The target is a bacterial KNR4-like protein, annotated as a cell wall assembly/cell proliferation coordinating protein.

Target sequence: MKIKEFINFLENKMKTKPNLFLFRDNEPKATIEDVNNIEKILLGKLPESFIEFQIKFGGGTFGFAEIFSVCENSDFYVLNNENVLEKDFFPVSDDQCGGVYCFKKNNEKFEDKIYYLDLSNLEVIVEETEFNFIQMFMKLAFNK

Starting nanobody (VHH), numbered sequentially along the chain: EVQLVESGGGLVQAGGSLRLSCVASGIDSGIYFYAWYRQPPGNERDWVATINSRRTKYADSVKGRFTVSRDNAKNTLYLQMNSLEPEDTATYYCWDFYNEIWGQGTLVTVSS

Modelled complex:
């Protein structure tokens, strides 16, 4: 699924099944400046699909998923002081069970491939998934 | 197989209280993303309240009178209904967002 198709699908889902999105009050949408600031701080470019998602929707709660926000004024802001970042990983979604879905940076670019970091123990365990951002979102937010 | 069974309904006078239960069997992760709905006689099913991992939201008509809670040791969702009004008369259903299933409902009748 391409990002434009995904955005249209998600907008339609929000209209037809509003109870899945009941907890999305007041989530800010990202500006290009918000994205640029995060990329400067992390010394890495974010995937285009994730950037377009952040500009269109921001972060926050979507069905069963919580998506981190690049917006400093969001309660889901990715760089809040308690969001532990492993080196070269950008957190995308907290599973609320001690794990985090992330992009991984390679040569100043975060690739559109999801890694799962298990932070529930003293040793962090990293697992490469088969998902890109949209695939992960669909699985987590809608059990697809 | 996941099944939801509501209980605790009955006849109550206006101003009274009831606590409804929804017991989930066959679930893996406990009560996570659930809702209460109600269907007044001869009407469509109306949303009452929703709970997720962090927060609860209520319909305006029940806010301040109804409270949702859960006990994951018992896989049970609760609806505490206080200050009941005749307009609260309905069959109450629980809904599991993950498995997309309804319970069979429990009838609440509030007499004036």

All structures and effects on binding described here are a prediction model's estimates, and none has been measured.

## Variant 1: R54S/R55L

The first variant carries R54S/R55L in CDR2, and computed binding goes down sharply. In the starting design, which serves as the baseline, R54 forms a salt bridge with target E66, while R55 lies against target F23 and hydrogen-bonds to its backbone. Serine and leucine remove both positive charges, and the model can no longer place the nanobody reliably. The lost polar interactions are a likely cause, though the two mutations cannot be judged separately. The baseline stays.

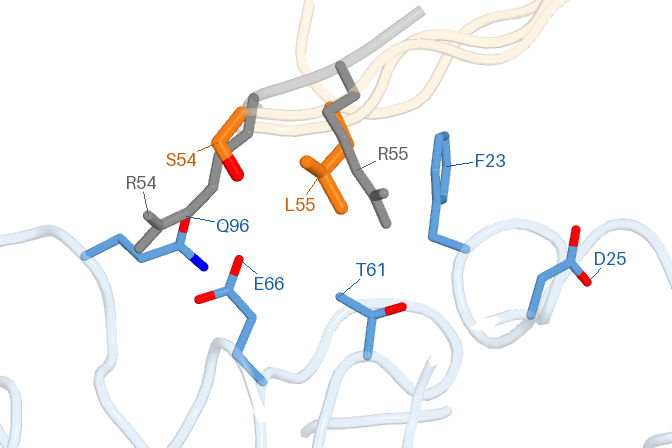
R54S/R55L near target F23, D25 and E66, with old side chains in gray, new ones in orange and target residues in blue. Here and below, any dashes link polar atoms that lie close in one sampled model; the text counts only contacts that most of the models share.

## Variant 2: Y32D/F97L

Y32D in CDR1 and F97L in CDR3 together give a large predicted loss. Y32 only grazes target Q96, whereas F97 rests against N19, L20 and F64 on the target. Leucine may fill that space less well than a ring, and aspartate may disturb CDR1, but the modelled complex is too uncertain to test either idea. Neither mutation is kept.

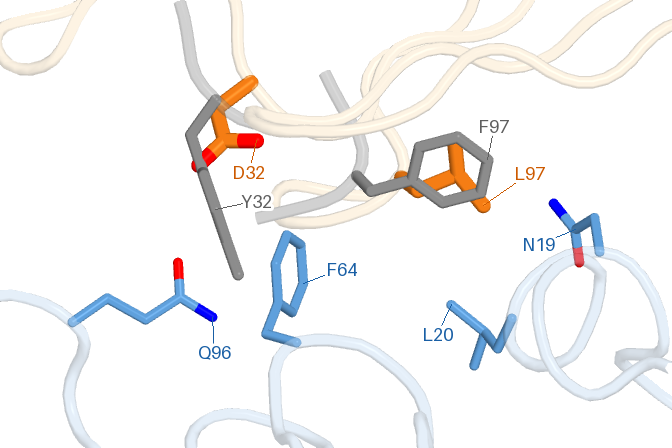
Y32D/F97L, shown with target N19, L20, F64 and Q96.

## Variant 3: G30K/S53N

With G30K in CDR1 and S53N in CDR2, the nanobody is more likely to bind, by the model. G30 has no consistent contact, while the long lysine side chain reaches target C97. N53 preserves the hydrogen bond that serine makes to target Q96. Nearby, binder I31 now meets target F64, and binder F33 meets target F23. The gain plausibly comes from CDR1 covering more of the target, although either mutation could contribute. This variant becomes the baseline.

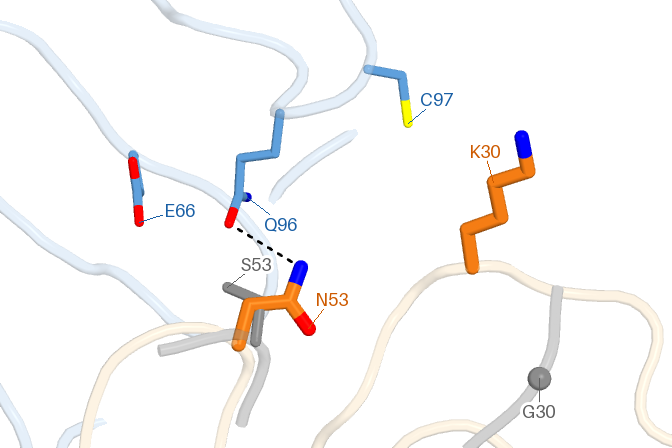
G30K/S53N beside target E66, Q96 and C97.

## Variant 4: T50I/F97W

T50I in CDR2, combined with F97W, is far inferior by the score. In the baseline, T50 sits against target L22 and F23, and F97 against target N19 and F64. Both replacements are larger and suit hydrophobic surroundings in principle, yet no dependable binding arrangement emerges. Crowding at one or both sites is a possible reason. The baseline is unchanged.

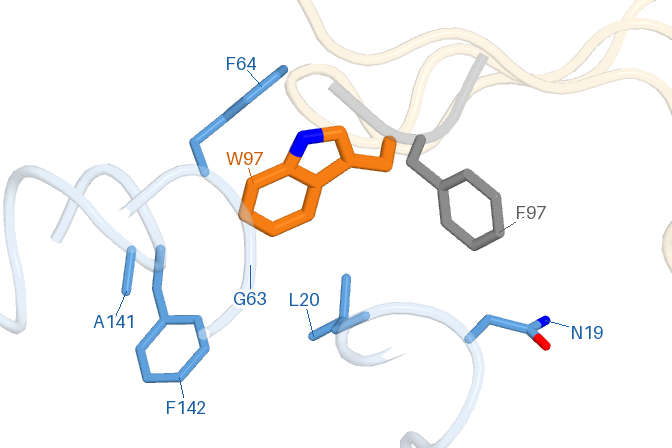
F97W with target N19, L20, G63 and F64.

## Variant 5: F33Y/I51L

F33Y in CDR1 with I51L in CDR2 is predicted to be beneficial. F33 lies among target L20, F23 and F64. Tyrosine keeps those contacts, also touches target N19 and G63, and hydrogen-bonds to the backbone of N19 and L20. Position 51 only brushes target F23 with either side chain, and framework W47 loses its contact with target L22.

The contacts suggest a useful principle: where a ring ends near exposed backbone, a hydroxyl can add hydrogen bonds without giving up packing. I51L is not tested alone, however, so its share is unknown. Both mutations enter the baseline.

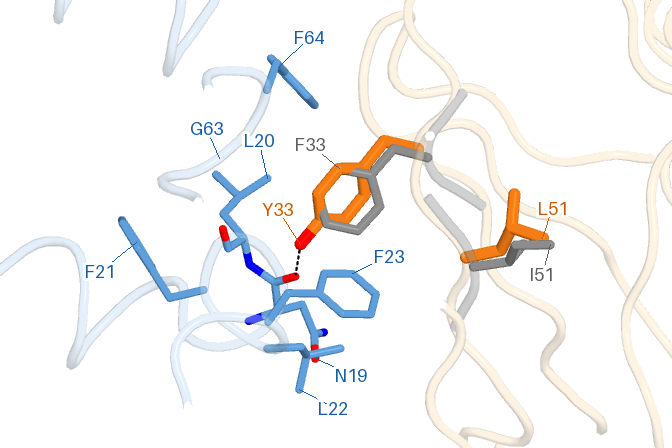
F33Y/I51L alongside target N19, L20, F23, G63 and F64.

## Variant 6: Y33H/N52E

Introducing Y33H and, in CDR2, N52E brings a steep predicted loss. Histidine is shorter than tyrosine and probably cannot both cover the hydrophobic patch and reach the backbone of target N19 and L20. Glutamate puts a negative charge where N52 rests against target F23. Both explanations are tentative because the model finds no trustworthy placement. The variant is dropped.

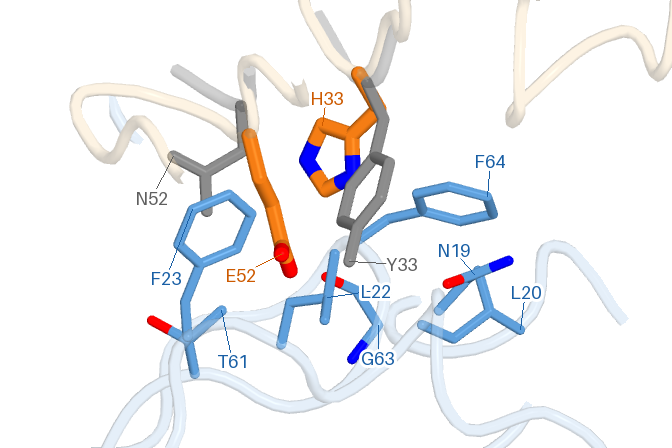
Y33H/N52E laid onto the baseline's pose, near target N19, L20, F23 and F64.

## Variant 7: Y33W/T50V

The Y33W/T50V variant is much less likely to bind, by the model. W33 touches target F23, T61, G63 and F64, but gives up tyrosine's contacts and backbone hydrogen bonds with N19 and L20. V50 meets target L22 and F23 just as threonine does. Elsewhere, binder K57 loses target L22 and binder F97 loses target L20. The bulkier ring may loosen the fit along this target helix, though threonine's missing hydroxyl could also matter. The baseline holds.

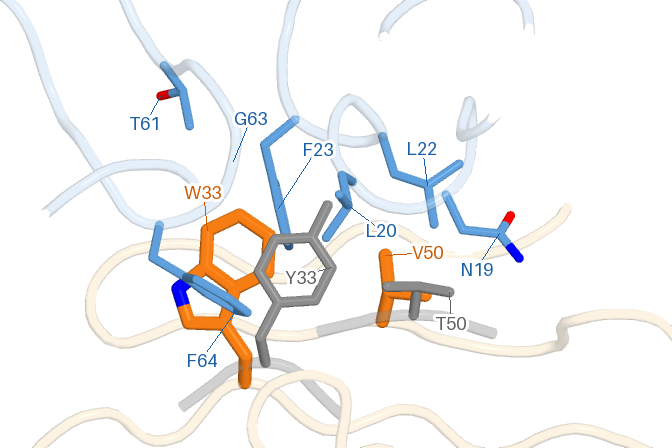
Y33W/T50V among target L20, L22, F23, T61 and F64.

## Variant 8: Y33W/R55K

Pairing Y33W with R55K also sends computed binding far down. W33 contacts target L20 this time, but again lacks tyrosine's backbone hydrogen bonds. K55 keeps arginine's contact with target F23 and its salt bridge to target D25, yet loses the hydrogen bond to the F23 backbone. Framework Y37 also loses its hydrogen bond to target N19, and F97 parts from target L20. Preserving aromatic character and charge appears insufficient when specific hydrogen bonds disappear. Both mutations are discarded.

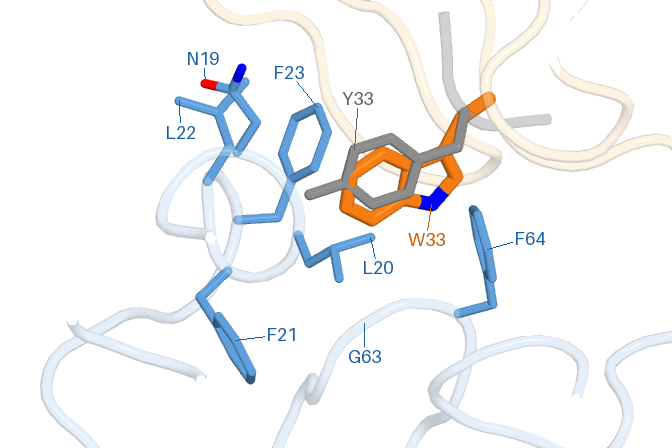
Y33W next to target N19, L20, F23, G63 and F64.

## Variant 9: F97E/Y98R

F97E/Y98R, a pair of neighboring CDR3 mutations, yields a predicted gain. E97 retains phenylalanine's contacts with target L20 and F64, presumably through its methylene groups, but not the one with N19. Like tyrosine, R98 lies against target F64 and hydrogen-bonds to target N143, and it adds a backbone hydrogen bond to that residue. Binder Y33 loses its bond to the backbone of target L20 but keeps the one to N19.

Long charged side chains can pack with their stems while their tips stay hydrated, which may be why this pair can replace aromatic rings. Both mutations are carried forward.

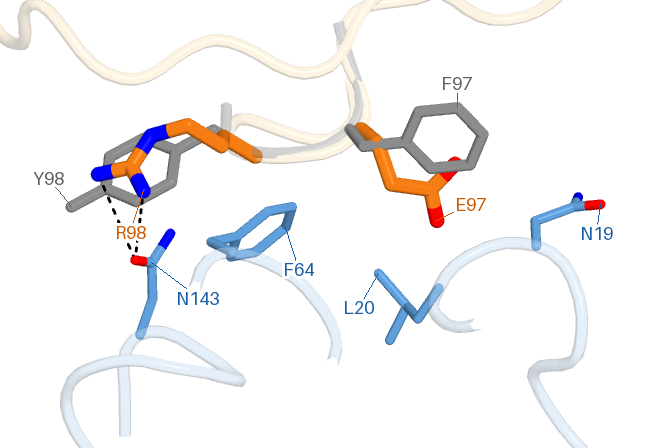
F97E/Y98R facing target N19, L20, F64 and N143.

## Variant 10: R98F

On its own, R98F is predicted to be deleterious. Phenylalanine touches target F64 and N143, but arginine's hydrogen bonds to N143 are gone. Since nothing else is mutated, the loss belongs to this position, and it suggests that nonpolar contact alone does not replace arginine's hydrogen bonding or charge. R98 stays in the baseline.

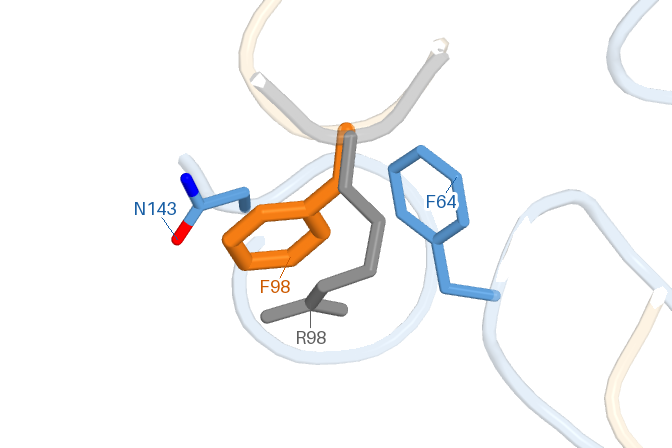
R98F with target F64 and N143.

## Variant 11: I31F/Y33L

The CDR1 pair I31F/Y33L is inferior by the score. F31 extends beyond target F64 to touch E66, D95 and Q96. L33 keeps target L20, F23 and F64, but loses G63 and N19, including the backbone hydrogen bond. In CDR2, N53 picks up a hydrogen bond to target Q96 and R55 a salt bridge to target D75. In CDR3, E97 loses target F64 and R98 loses its backbone hydrogen bond to target N143.

The new contacts seem not to repay the losses, perhaps because the added ring faces largely polar, acidic residues. The baseline is retained.

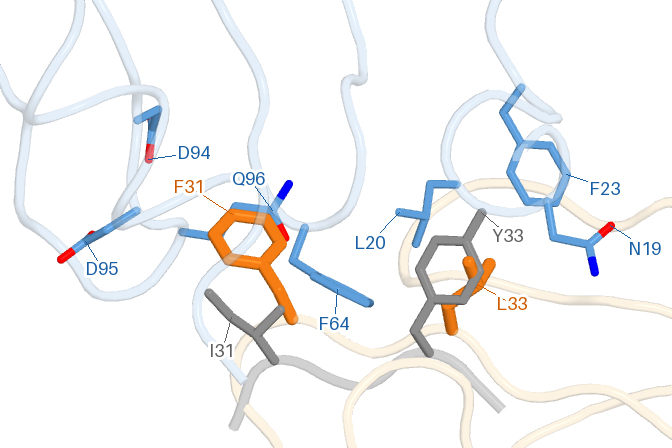
I31F/Y33L near target N19, L20, F23, F64, D95 and Q96.

## Variant 12: I31L/R55W

Computed binding falls steeply with I31L/R55W. Unlike isoleucine, L31 has no lasting contact with target F64. W55 lies against target F23 and F76, but lacks arginine's charge and its hydrogen bond to the F23 backbone. Binder N53 gains hydrogen bonds to target E66 and Q96, while binder Y33 loses its bond to target N19 and its contacts with L20 and F23. The mutations appear to unseat Y33 without altering it directly, and neither is kept.

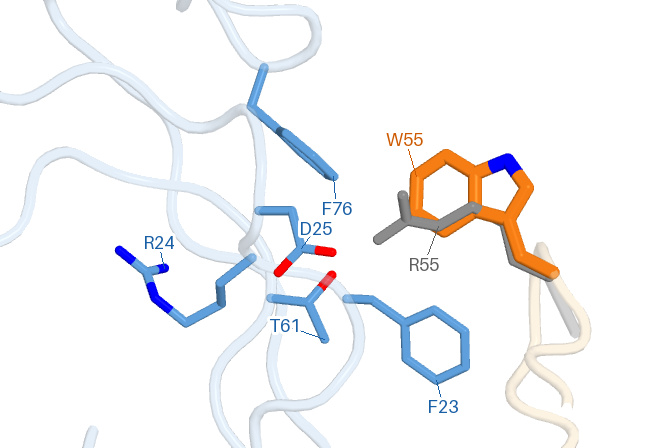
R55W beside target F23, D25 and F76.

## Variant 13: T50M/R98Y

A large predicted loss follows from T50M/R98Y. M50 keeps target L22 and F23 and reaches N19 as well. Y98, the starting residue, touches target F64 and hydrogen-bonds to N143, but lacks arginine's backbone bond. These modest contact changes do not account for the size of the loss. Methionine may crowd its site, or tyrosine may be a poorer neighbor for E97. The baseline remains as it is.

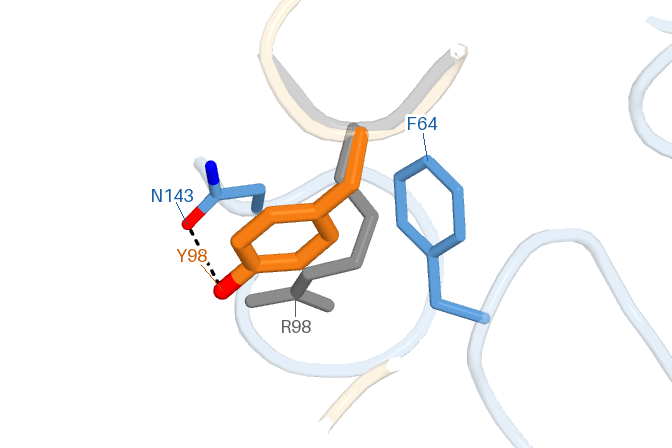
R98Y against target F64 and N143.

## Variant 14: E97S

The single mutation E97S makes the nanobody far less likely to bind, by the model. Serine has neither glutamate's charge nor the length with which it reaches target L20 and F64. The position of the binder becomes uncertain, so it is unclear which property is missed. E97 is kept.

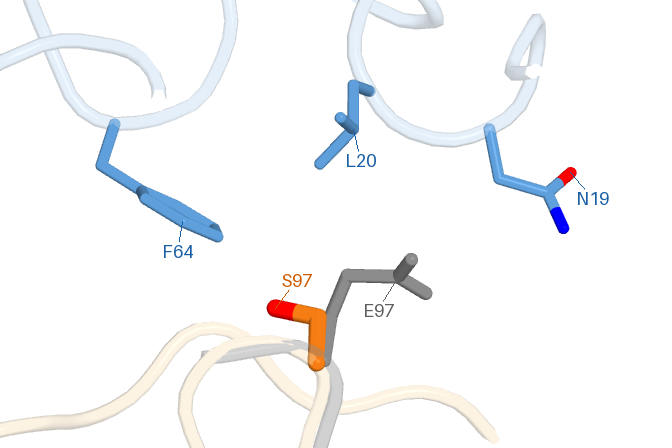
E97S laid onto the baseline's pose, with target N19, L20 and F64.

## Variant 15: E97L

E97L is predicted to be strongly deleterious. Although leucine seems a natural partner for target L20 and F64, it loses both and touches only N19. With the serine result, this suggests that glutamate's shape or charge matters more than general polarity or hydrophobicity, though the baseline's contacts here show no charged partner. The baseline stands.

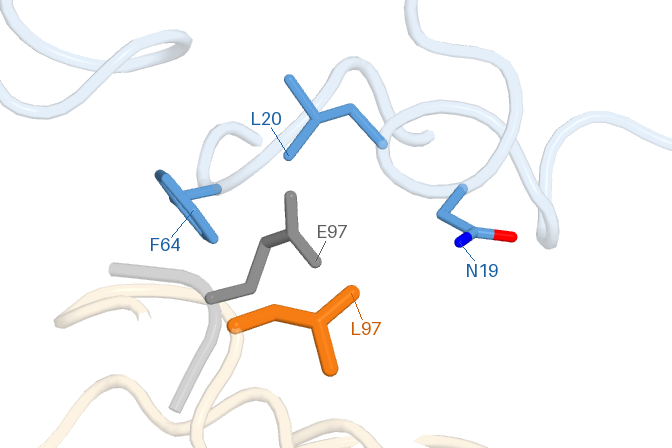
E97L near target N19, L20 and F64.

## Variant 16: Y32W

With Y32W in CDR1, computed binding goes up. Neither tyrosine nor tryptophan holds a consistent contact with the target. Binder N53 regains its hydrogen bond to target Q96, but that also happens in variants 11 and 12, so the contacts do not explain the gain. Tryptophan may help by supporting the loop's shape. The mutation is kept.

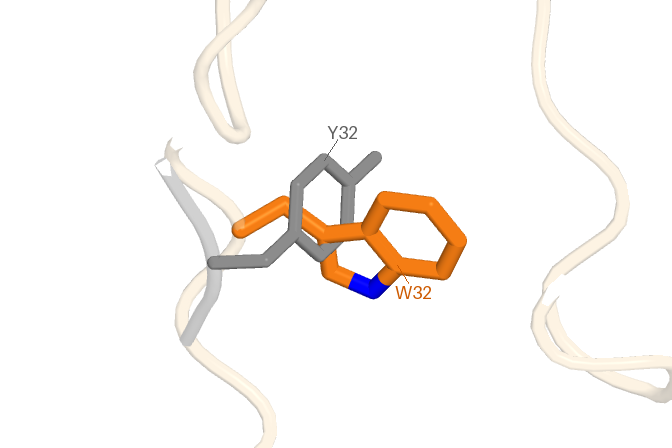
Y32W, with no target residue close enough to be drawn.

## What the predictions favor

The best design overall is variant 16, which carries G30K/Y32W/F33Y/I51L/S53N/F97E/Y98R. It is far superior to the start by the score, and its interface is modelled with confidence.

Final sequence: EVQLVESGGGLVQAGGSLRLSCVASGIDSKIWYYAWYRQPPGNERDWVATLNNRRTKYADSVKGRFTVSRDNAKNTLYLQMNSLEPEDTATYYCWDERNEIWGQGTLVTVSS

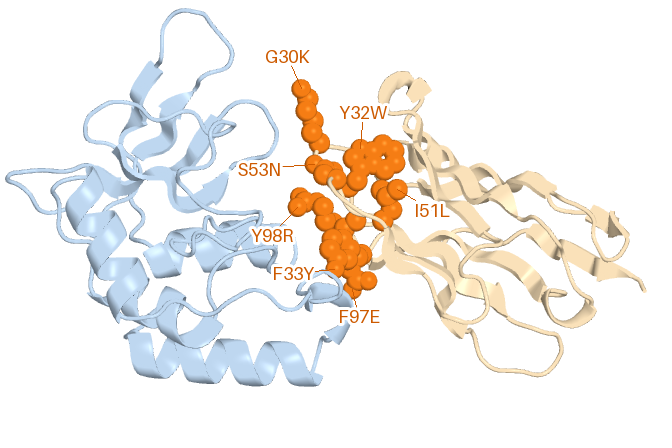
The final complex, with the target in pale blue, the binder in pale orange and side chains that differ from the start as orange spheres.

The predictions favor a binder that fits the target's hydrophobic L20, L22, F23 and F64 while hydrogen-bonding to the polar groups around them. Tyrosine at binder position 33 is central, combining ring contacts with a bond to the backbone of target N19, a residue that framework Y37 also engages. Compact T50 and N52 sit against target F23, and I31 covers target F64. At the edge, K30 reaches target C97 and N53 bonds to target Q96. Tryptophan is favored at position 32, apparently for an indirect reason.

CDR2 is best left positively charged, with R54 pairing with target E66, and R55 and K57 with target D25. Arginine at 55 also bonds to the backbone of target F23. In CDR3, the model prefers glutamate at 97 against target L20 and F64, and arginine at 98 to bond with target N143, while E100 forms a salt bridge with target K17.

The clearest mutations to avoid are serine or leucine at 97 and phenylalanine at 98, each tested alone. Replacing I31, Y33, T50, N52, R54 or R55 is also disfavored, although that evidence comes only from paired mutations. Across these predictions, extra hydrophobic contact is a poor trade for a well-placed hydrogen bond.